# Nanobody substitutions against a DUF498 protein

A phenylalanine on a helix marked this binding site, sharing the surface with small hydrophobic side chains and several charged and polar residues. The target was a protein containing DUF498, and the sequence used may represent one domain of it.

Target sequence: MIPKSGNRFSDKIMPRQTTNRPDAPHLPRSAPIEAYGNGGFAFAEMSHRGSLLCLPDAIWAWPVTKVGEIDEYSLARVFAAANAIDTLIVGTGTDVWMPPRGLREALRAVHIVLDPMQTGPAIRTYNIMIGERRRVAAALIAVP

Starting nanobody (VHH): EVQLVESGGGLVQAGGSLRLSCVASGIDIDDNPLAWYRQPPGNERDWVATINEDENYYADSVKGRFTVSRDNAKNTLYLQMNSLEPEDTATYYCWDIYNNIWGQGTLVTVSS

Predicted starting complex, target first:
């Protein structure tokens, strides 16, 4: 039994893996992240190898593998949906990330609070906040 | 068509000044949060300045030398660049953060 709090994979057989389609989301709604690790995530009876961008209306593949790649371009879908987002949680994998000041000021300018943390805690916080129906997005770097 | 167009770039000697303009068409920029970014040759894009309703913000490397402003009557964002240094050489981009629209860029070259 794996709780919906985003536990790491253990001996669990992974769900069916999604197909990467850059022109379409993996899921046209939000959903809790049920498990993570092995370079991927499980959600909504599916799995994805790679990083995820979780928006209020969709879950997307995110072509970011390290904190140095997090910028205004890699977060473009967050800015496009900014009117639906109060908080952006960033799961930084296992790295320490110091967000560039320009990115912080841009997110602030569209009224998004930036909250970076490691990917495990980020998932747990994200799942709580979507369960509370909060206006939250998550940008999650995959971990081994 | 909605677009931002930068202009005012060019070749300038170190110590000189340039004023960049970013003219919006198809949208009003009024109180929108706007920004300048630059990409030095062979390097990643760097934040330069942000203007929003509350305050103007500057990267440490340009503070005191650059000033961001807007003229709503002309639907234009400006970057006044003084005391230019060779390290300021870059393609400069404007960004309307609210509409999530970038310009195409204008090249600034500062020679020694």
């Amino acid at each position: 039994m794996i709780p919906k709090s985003g536990n790491r994979f253990s001996d669990k057989i992974m769900p069916r893996q999604t197909t990467n389609r850059p022109d379409a989301p993996h899921l046209p709604r939000s959903a809790p992240i049920e498990a993570y690790g092995n370079g991927g995530f499980a959600f909504a009876e599916m799995s994805h190898r790679g990083s995820l961008l979780c928006l209020p209306d969709a879950i997307w593949a995110w072509p970011v593998t390290k904190v140095g790649e997090i910028d205004e371009y890699s977060l473009a879908r967050v800015f496009a949906a900014a009117n639906a987002i109060d908080t952006l949680i960033v799961g930084t994998g296992t790295d320490v990330w110091m967000p560039p000041r320009g990115l912080r000021e841009a997110l602030r300018a569209v009224h998004i609070v930036l909250d970076p943390m490691q990917t495990g805690p980020a998932i747990r916080t994200y799942n709580i906040m979507i369960g509370e129906r909060r206006r939250v997005a998550a940008a999650l770097i995959a971990v081994p | 068509e909605v677009q931002l167009v930068e202009s005012g770039g060019g070749l300038v000697q170190a110590g000189g000044s340039l004023r960049l303009s970013c003219v919006a068409s198809g949208i009003d920029i009024d109180d929108n949060p706007l920004a300048w970014y630059r990409q030095p040759p062979g390097n990643e894009r760097d934040w330069v300045a942000t203007i929003n309703e509350d305050e103007n913000y500057y990267a440490d490397s340009v503070k005191g030398r650059f000033t961001v402003s807007r003229d709503n009557a002309k639907n234009t964002l400006y970057l006044q660049m003084n005391s230019l240094e060779p390290e300021d050489t870059a393609t400069y981009y404007c960004w309307d953060i609210y509409n999530n629209i970038w310009g195409q860029g204008t090249l600034v070259t500062v020679s020694s």

Every structure and binding outcome here came from computation, with nothing measured experimentally. Residues were numbered sequentially along each chain, without an antibody numbering scheme.

In the starting model, the binder's CDR3 residues W95, I97 and N100 gathered around the target's phenylalanine, F79. Framework residues Y37, R45 and W102 met the target loop carrying E72 and Y73, while W47 lay against target R101, G102 and E105. Each variant was made from, and compared with, the best design so far, called the parent.

## 1. P33F

P33F, in CDR1, was predicted to be strongly deleterious and was dropped. The proline had rested against target A109, whereas the phenylalanine variant could not be placed reliably on the target. A rigid aromatic ring may have been too bulky beside that helix.

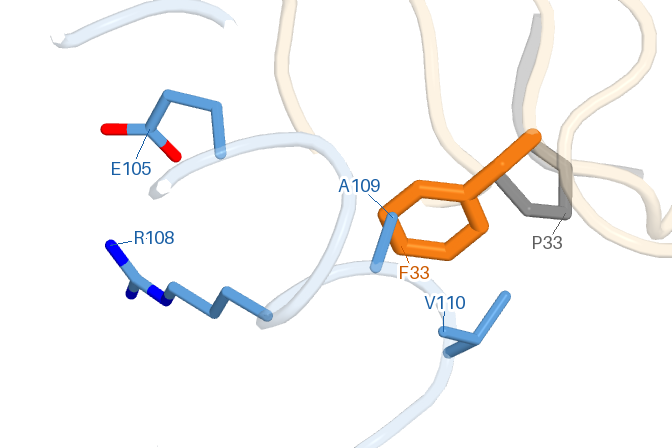
P33F laid onto the parent's pose near target E105, R108, A109 and V110, with the old side chain in gray, the new one in orange and target residues in blue. These views use one predicted model apiece and draw its polar contacts as dashes; the discussion ignores those that don't recur across predictions.

## 2. D30S

The CDR1 substitution D30S was computed to be favorable, and this variant became the parent. Neither aspartate nor serine made a steady contact with the target, so the contacts did not explain the gain.

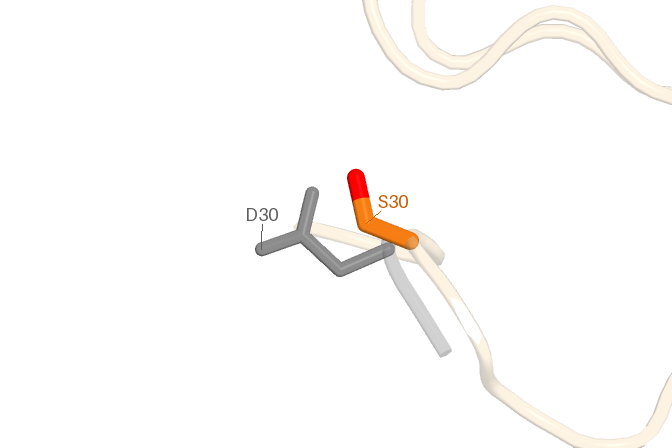
D30S, with no target residue near enough to be drawn.

## 3. Y98A

With Y98A in CDR3, the binder was predicted to bind more tightly, and the substitution was kept. Both side chains only grazed target V110. Elsewhere, the neighboring binder residue I97 gained packing against V110, and binder W47 regained its starting contact with target E105. Removing a large ring that contributed little may have let these residues settle closer.

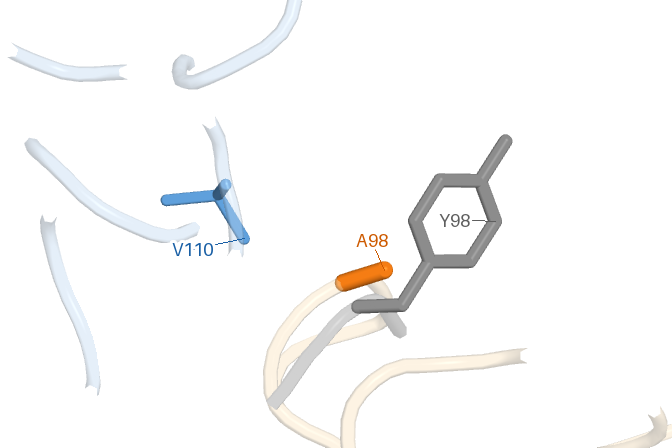
Y98A beside target V110.

## 4. D28T + P33K + E53D

The combination D28T + P33K + E53D was predicted to be beneficial and was carried forward. In CDR1, position 33 exchanged proline's contact with target A109 for a lysine that hydrogen-bonded to target N83 and lay against V110. Lysine suits such a spot because it carries a hydrogen-bond donor on a long hydrocarbon stem. Binder position 28 had no steady contact before or after, and CDR2 position 53 lost a marginal one with target H111.

The pose also shifted. Binder W47 left target R101 and G102 for A106, and binder Y57 came away from target E105. Binder T50 now packed against target A109, whose backbone formed a hydrogen bond with binder N52. The lysine was a plausible contributor, but no substitution was isolated.

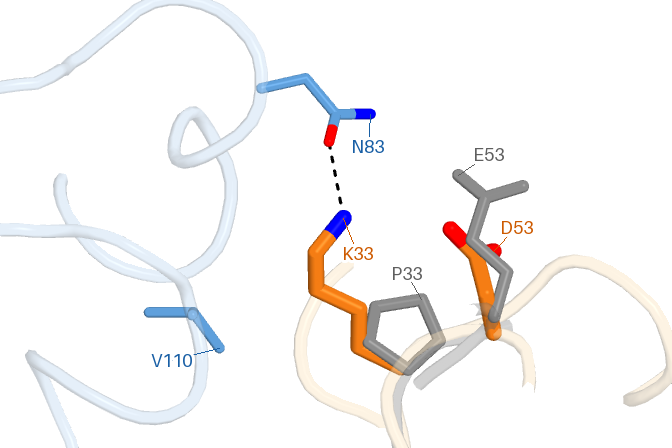
P33K and E53D with target N83 and V110, the old binder laid onto the new pose.

## 5. W95M

W95M, in CDR3, was computed to be highly unfavorable and was discarded. The tryptophan had spanned target E72 and F79, and with methionine no dependable pose emerged. A narrow, flexible side chain probably could not replace the broad face of the indole ring.

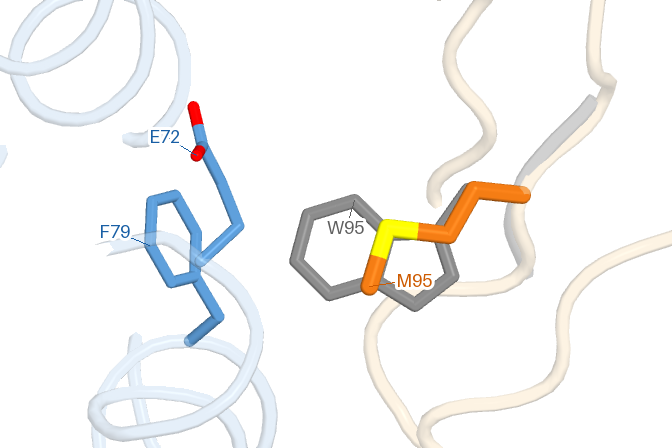
W95M laid onto the parent's pose, with target E72 and F79.

## 6. T50M

The CDR2 variant T50M was predicted to bind far more weakly, leaving the parent unchanged. Threonine had sat against target A109, while the methionine variant had no well-defined binding mode. Packing against an alanine implies a close approach, which may have left too little room for a longer side chain.

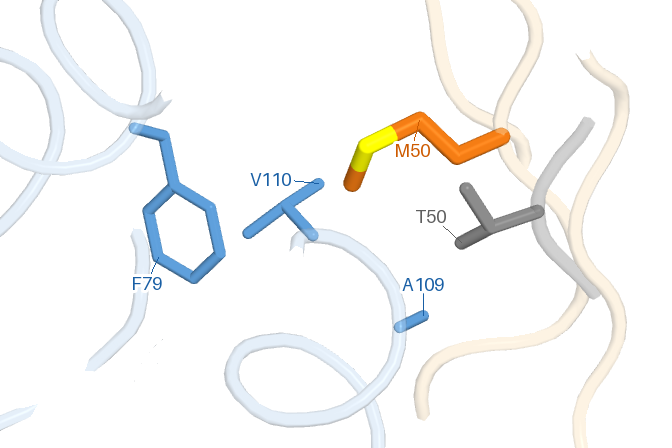
T50M with target F79, A109 and V110.

## 7. T50I

T50I was predicted to be strongly deleterious and was not kept. Isoleucine contacted target A106 and V110 in place of threonine's A109, and the binder moved. Binder K33 lost both its hydrogen bond to target N83 and its packing against V110, and binder R45 lost its hydrogen bond to target Y73. Although isoleucine is branched like threonine, accommodating its extra hydrophobic bulk appeared to cost interactions elsewhere.

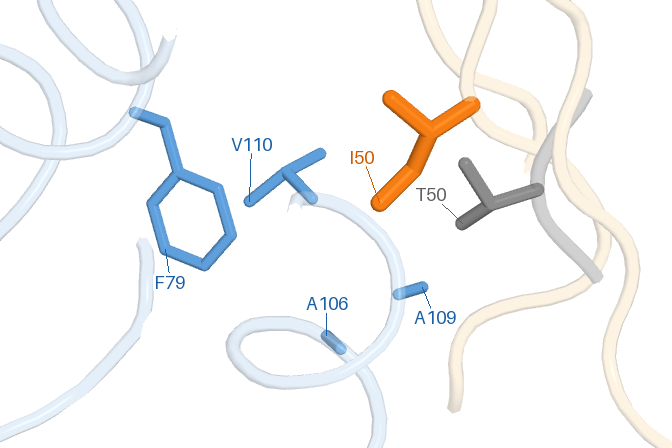
T50I with target F79, A106, A109 and V110.

## 8. A98D

A98D gave a binder that was predicted to bind more tightly, and it became the parent. Like the alanine before it, the CDR3 aspartate only brushed target A80, so direct contacts offered no explanation. A small charged group may simply have suited the edge of the interface, where water could still reach it.

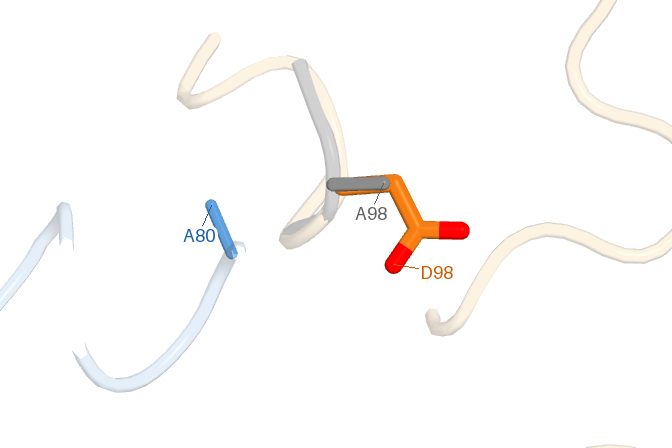
A98D beside target A80.

## 9. E55G

E55G, in CDR2, was predicted to be neutral, and the parent kept its glutamate. Glycine gave up the hydrogen bond to target H111, but the adjacent binder residue D54 then hydrogen-bonded to that histidine and packed against it. Binder W47 also picked up target A109. These replacements may have offset the loss.

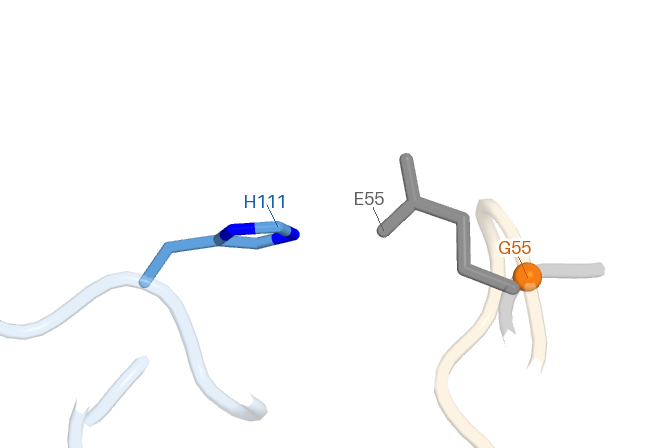
E55G beside target H111.

## 10. K33R + N52Q + Y57R

Together, K33R + N52Q + Y57R were computed to be highly unfavorable, and none was retained. In the parent, K33 had engaged target N83 and V110, while CDR2 residues N52 and Y57 held target A109 through a backbone hydrogen bond and packing, respectively. The variant had no reliable pose. Lengthening the amide or replacing the aromatic ring could have spoiled the fit around A109, but this variant did not separate the effects.

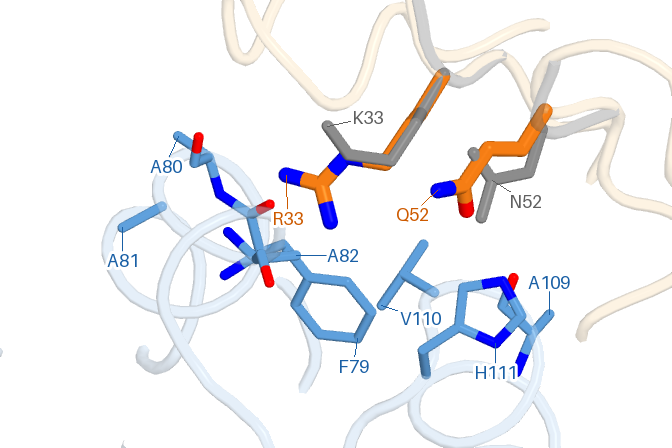
K33R and N52Q laid onto the parent's pose, with target F79 to A82 and A109 to H111.

## 11. K33R

On its own, K33R was predicted to bind about as tightly as the parent, which kept its lysine. Arginine preserved the hydrogen bond to target N83 and the packing against V110, and it also reached target A82 and hydrogen-bonded to the backbone of A80. Meanwhile, binder E55 lost its hydrogen bond to target H111, perhaps cancelling those gains. Since arginine was tolerated, the loss in variant 10 probably involved N52Q, Y57R or their combination with it.

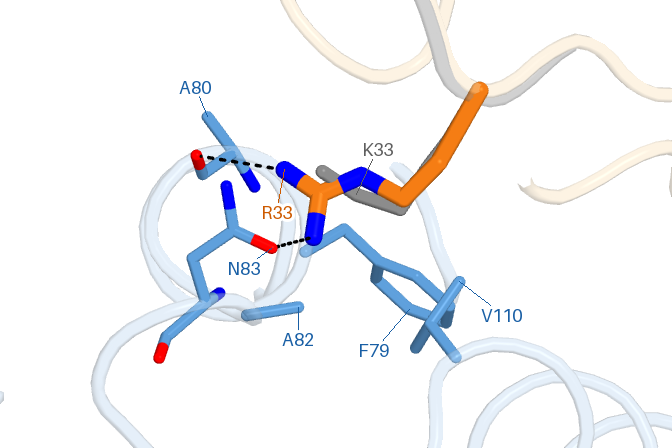
K33R with target F79, A80, A82, N83 and V110.

## 12. T50E + A59I + D98E

The variant T50E + A59I + D98E was predicted to bind much more weakly and was set aside. Binder T50 had packed against target A109, whereas binder A59 and D98 had made only glancing contact with target E105 and A80, respectively. No trustworthy pose remained. A long, charged glutamate facing A109 was the likeliest cause, given the other results at position 50, although the accompanying substitutions could not be excluded.

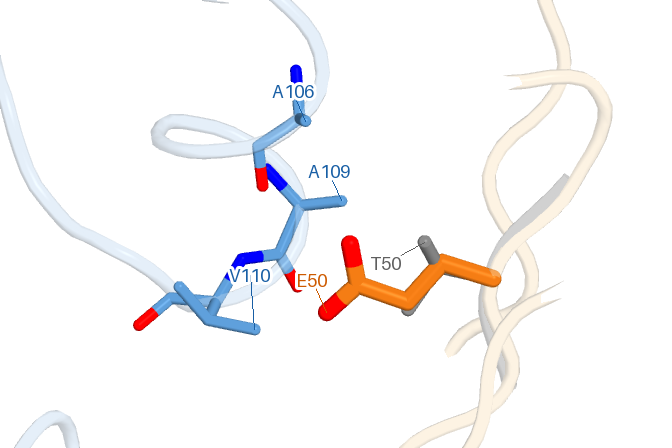
T50E laid onto the parent's pose, with target A106, A109 and V110.

## 13. T50Y + N52Y + I97L

T50Y + N52Y + I97L was predicted to be severely deleterious, so the parent stood. The original residues had supplied packing against target A109, a hydrogen bond to its backbone and packing against target F79, respectively. The variant's placement was too uncertain to assign new contacts. The tyrosines may have crowded A109, and leucine's different branching may have fitted F79 less well, but their shares were unknown.

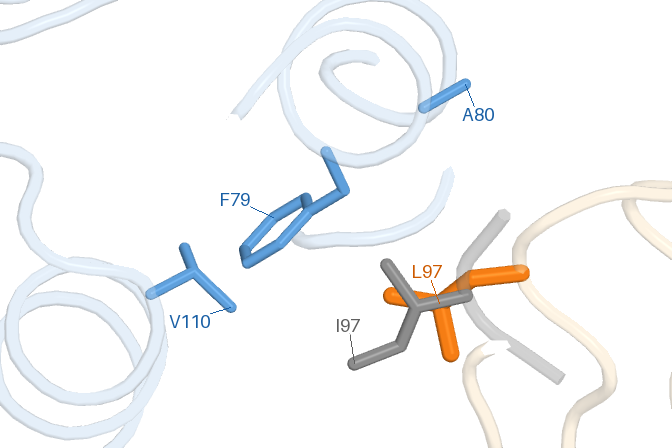
I97L with target F79, A80 and V110.

## 14. T50A

T50A was computed to be strongly unfavorable and was dropped. With the threonine that had met target A109 cut back to alanine, the binder found no convincing pose. Excess bulk therefore could not explain every loss at this position. Taken with methionine and isoleucine, the result suggested a need for threonine's particular size and shape, and possibly its hydroxyl group.

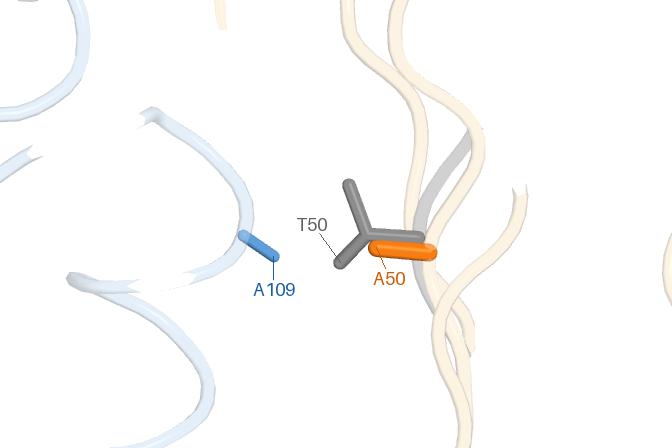
T50A beside target A109.

## 15. I97A

The binder carrying I97A in CDR3 was predicted to bind far more weakly and was not pursued. Isoleucine had pressed against target F79, and the alanine variant could not be positioned with confidence. A methyl group was probably too small to cover the ring, echoing the loss when binder W95 was made smaller.

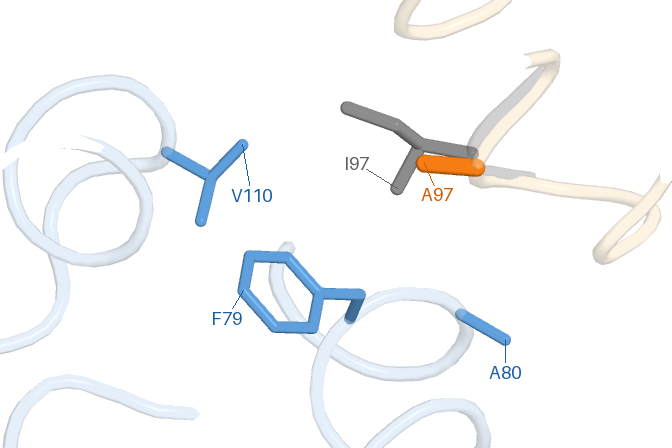
I97A with target F79, A80 and V110.

## 16. K33I

K33I was predicted to be highly deleterious, and lysine stayed. The parent's hydrogen bond to target N83 and packing against V110 gave way to a poorly defined complex. Isoleucine, like phenylalanine in variant 1, offered hydrophobic surface without the flexible reach and polar tip shared by lysine and arginine, which may explain the difference.

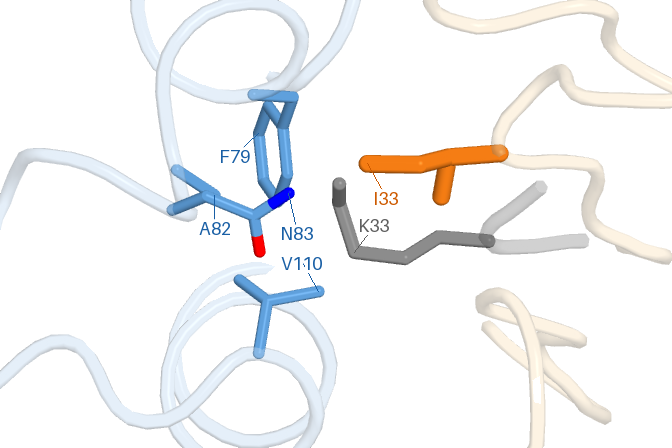
K33I with target F79, A82, N83 and V110.

## 17. I29L + K33I + E55G

The set I29L + K33I + E55G was computed to be very unfavorable and was discarded. Here binder I33 still packed against target V110, but the hydrogen bond to N83 was gone. Binder G55 lacked the glutamate's bond to target H111, and CDR1 position 29 made no steady contact in either form. K33I was the probable cause, since alone it had been predicted to be deleterious and E55G neutral. I29L was not tested separately.

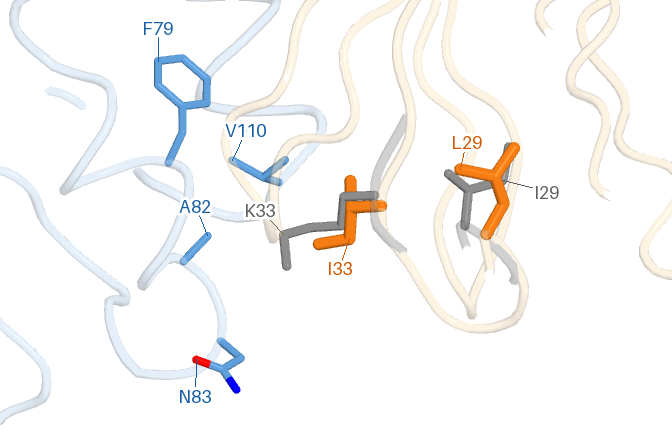
K33I and I29L with target F79, A82, N83 and V110.

## The best design

Variant 8 was the best overall and was predicted to bind much more tightly than the starting nanobody. It differed from the start by D28T + D30S + P33K + E53D + Y98D.

Final sequence: EVQLVESGGGLVQAGGSLRLSCVASGITISDNKLAWYRQPPGNERDWVATINDDENYYADSVKGRFTVSRDNAKNTLYLQMNSLEPEDTATYYCWDIDNNIWGQGTLVTVSS

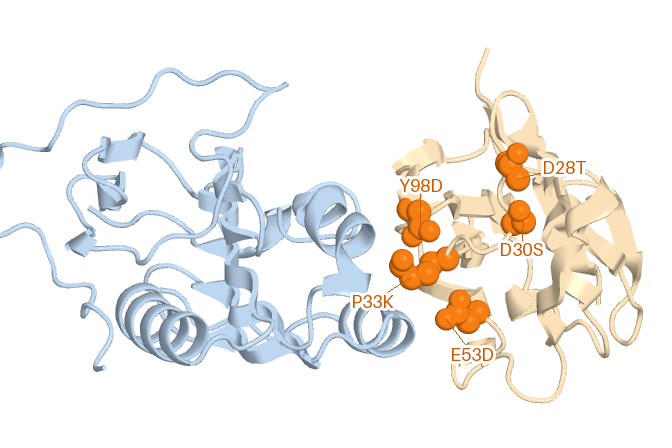
The whole final complex, with the target in pale blue, the binder in pale orange and side chains that differ from the start as orange spheres.

## What the predictions favored

The predictions favored substantial hydrophobic cover over target F79, supplied by binder W95 and I97. Facing target A109, they favored threonine at binder position 50, supported in the model by the hydrogen bond from N52 and the ring of Y57. At binder position 33, lysine or arginine could both lie along target V110 and hydrogen-bond to N83.

The framework carried much of the remaining interface, although no variant tested it. Binder Y37 met target E72, binder R45 and W102 met target Y73, and binder W47 covered target E105 and A106. Binder D60 formed a salt bridge with target R101, while also lying near the like charge of E105.

The binder's periphery allowed more freedom. Serine was preferred to aspartate at position 30, aspartate was preferred to alanine and tyrosine at 98, and E55 was dispensable when D54 took over its contact. The changes to avoid, according to the predictions, were shrinking W95 or I97, replacing T50 with something either larger or smaller, and putting a bulky, purely hydrophobic side chain at position 33.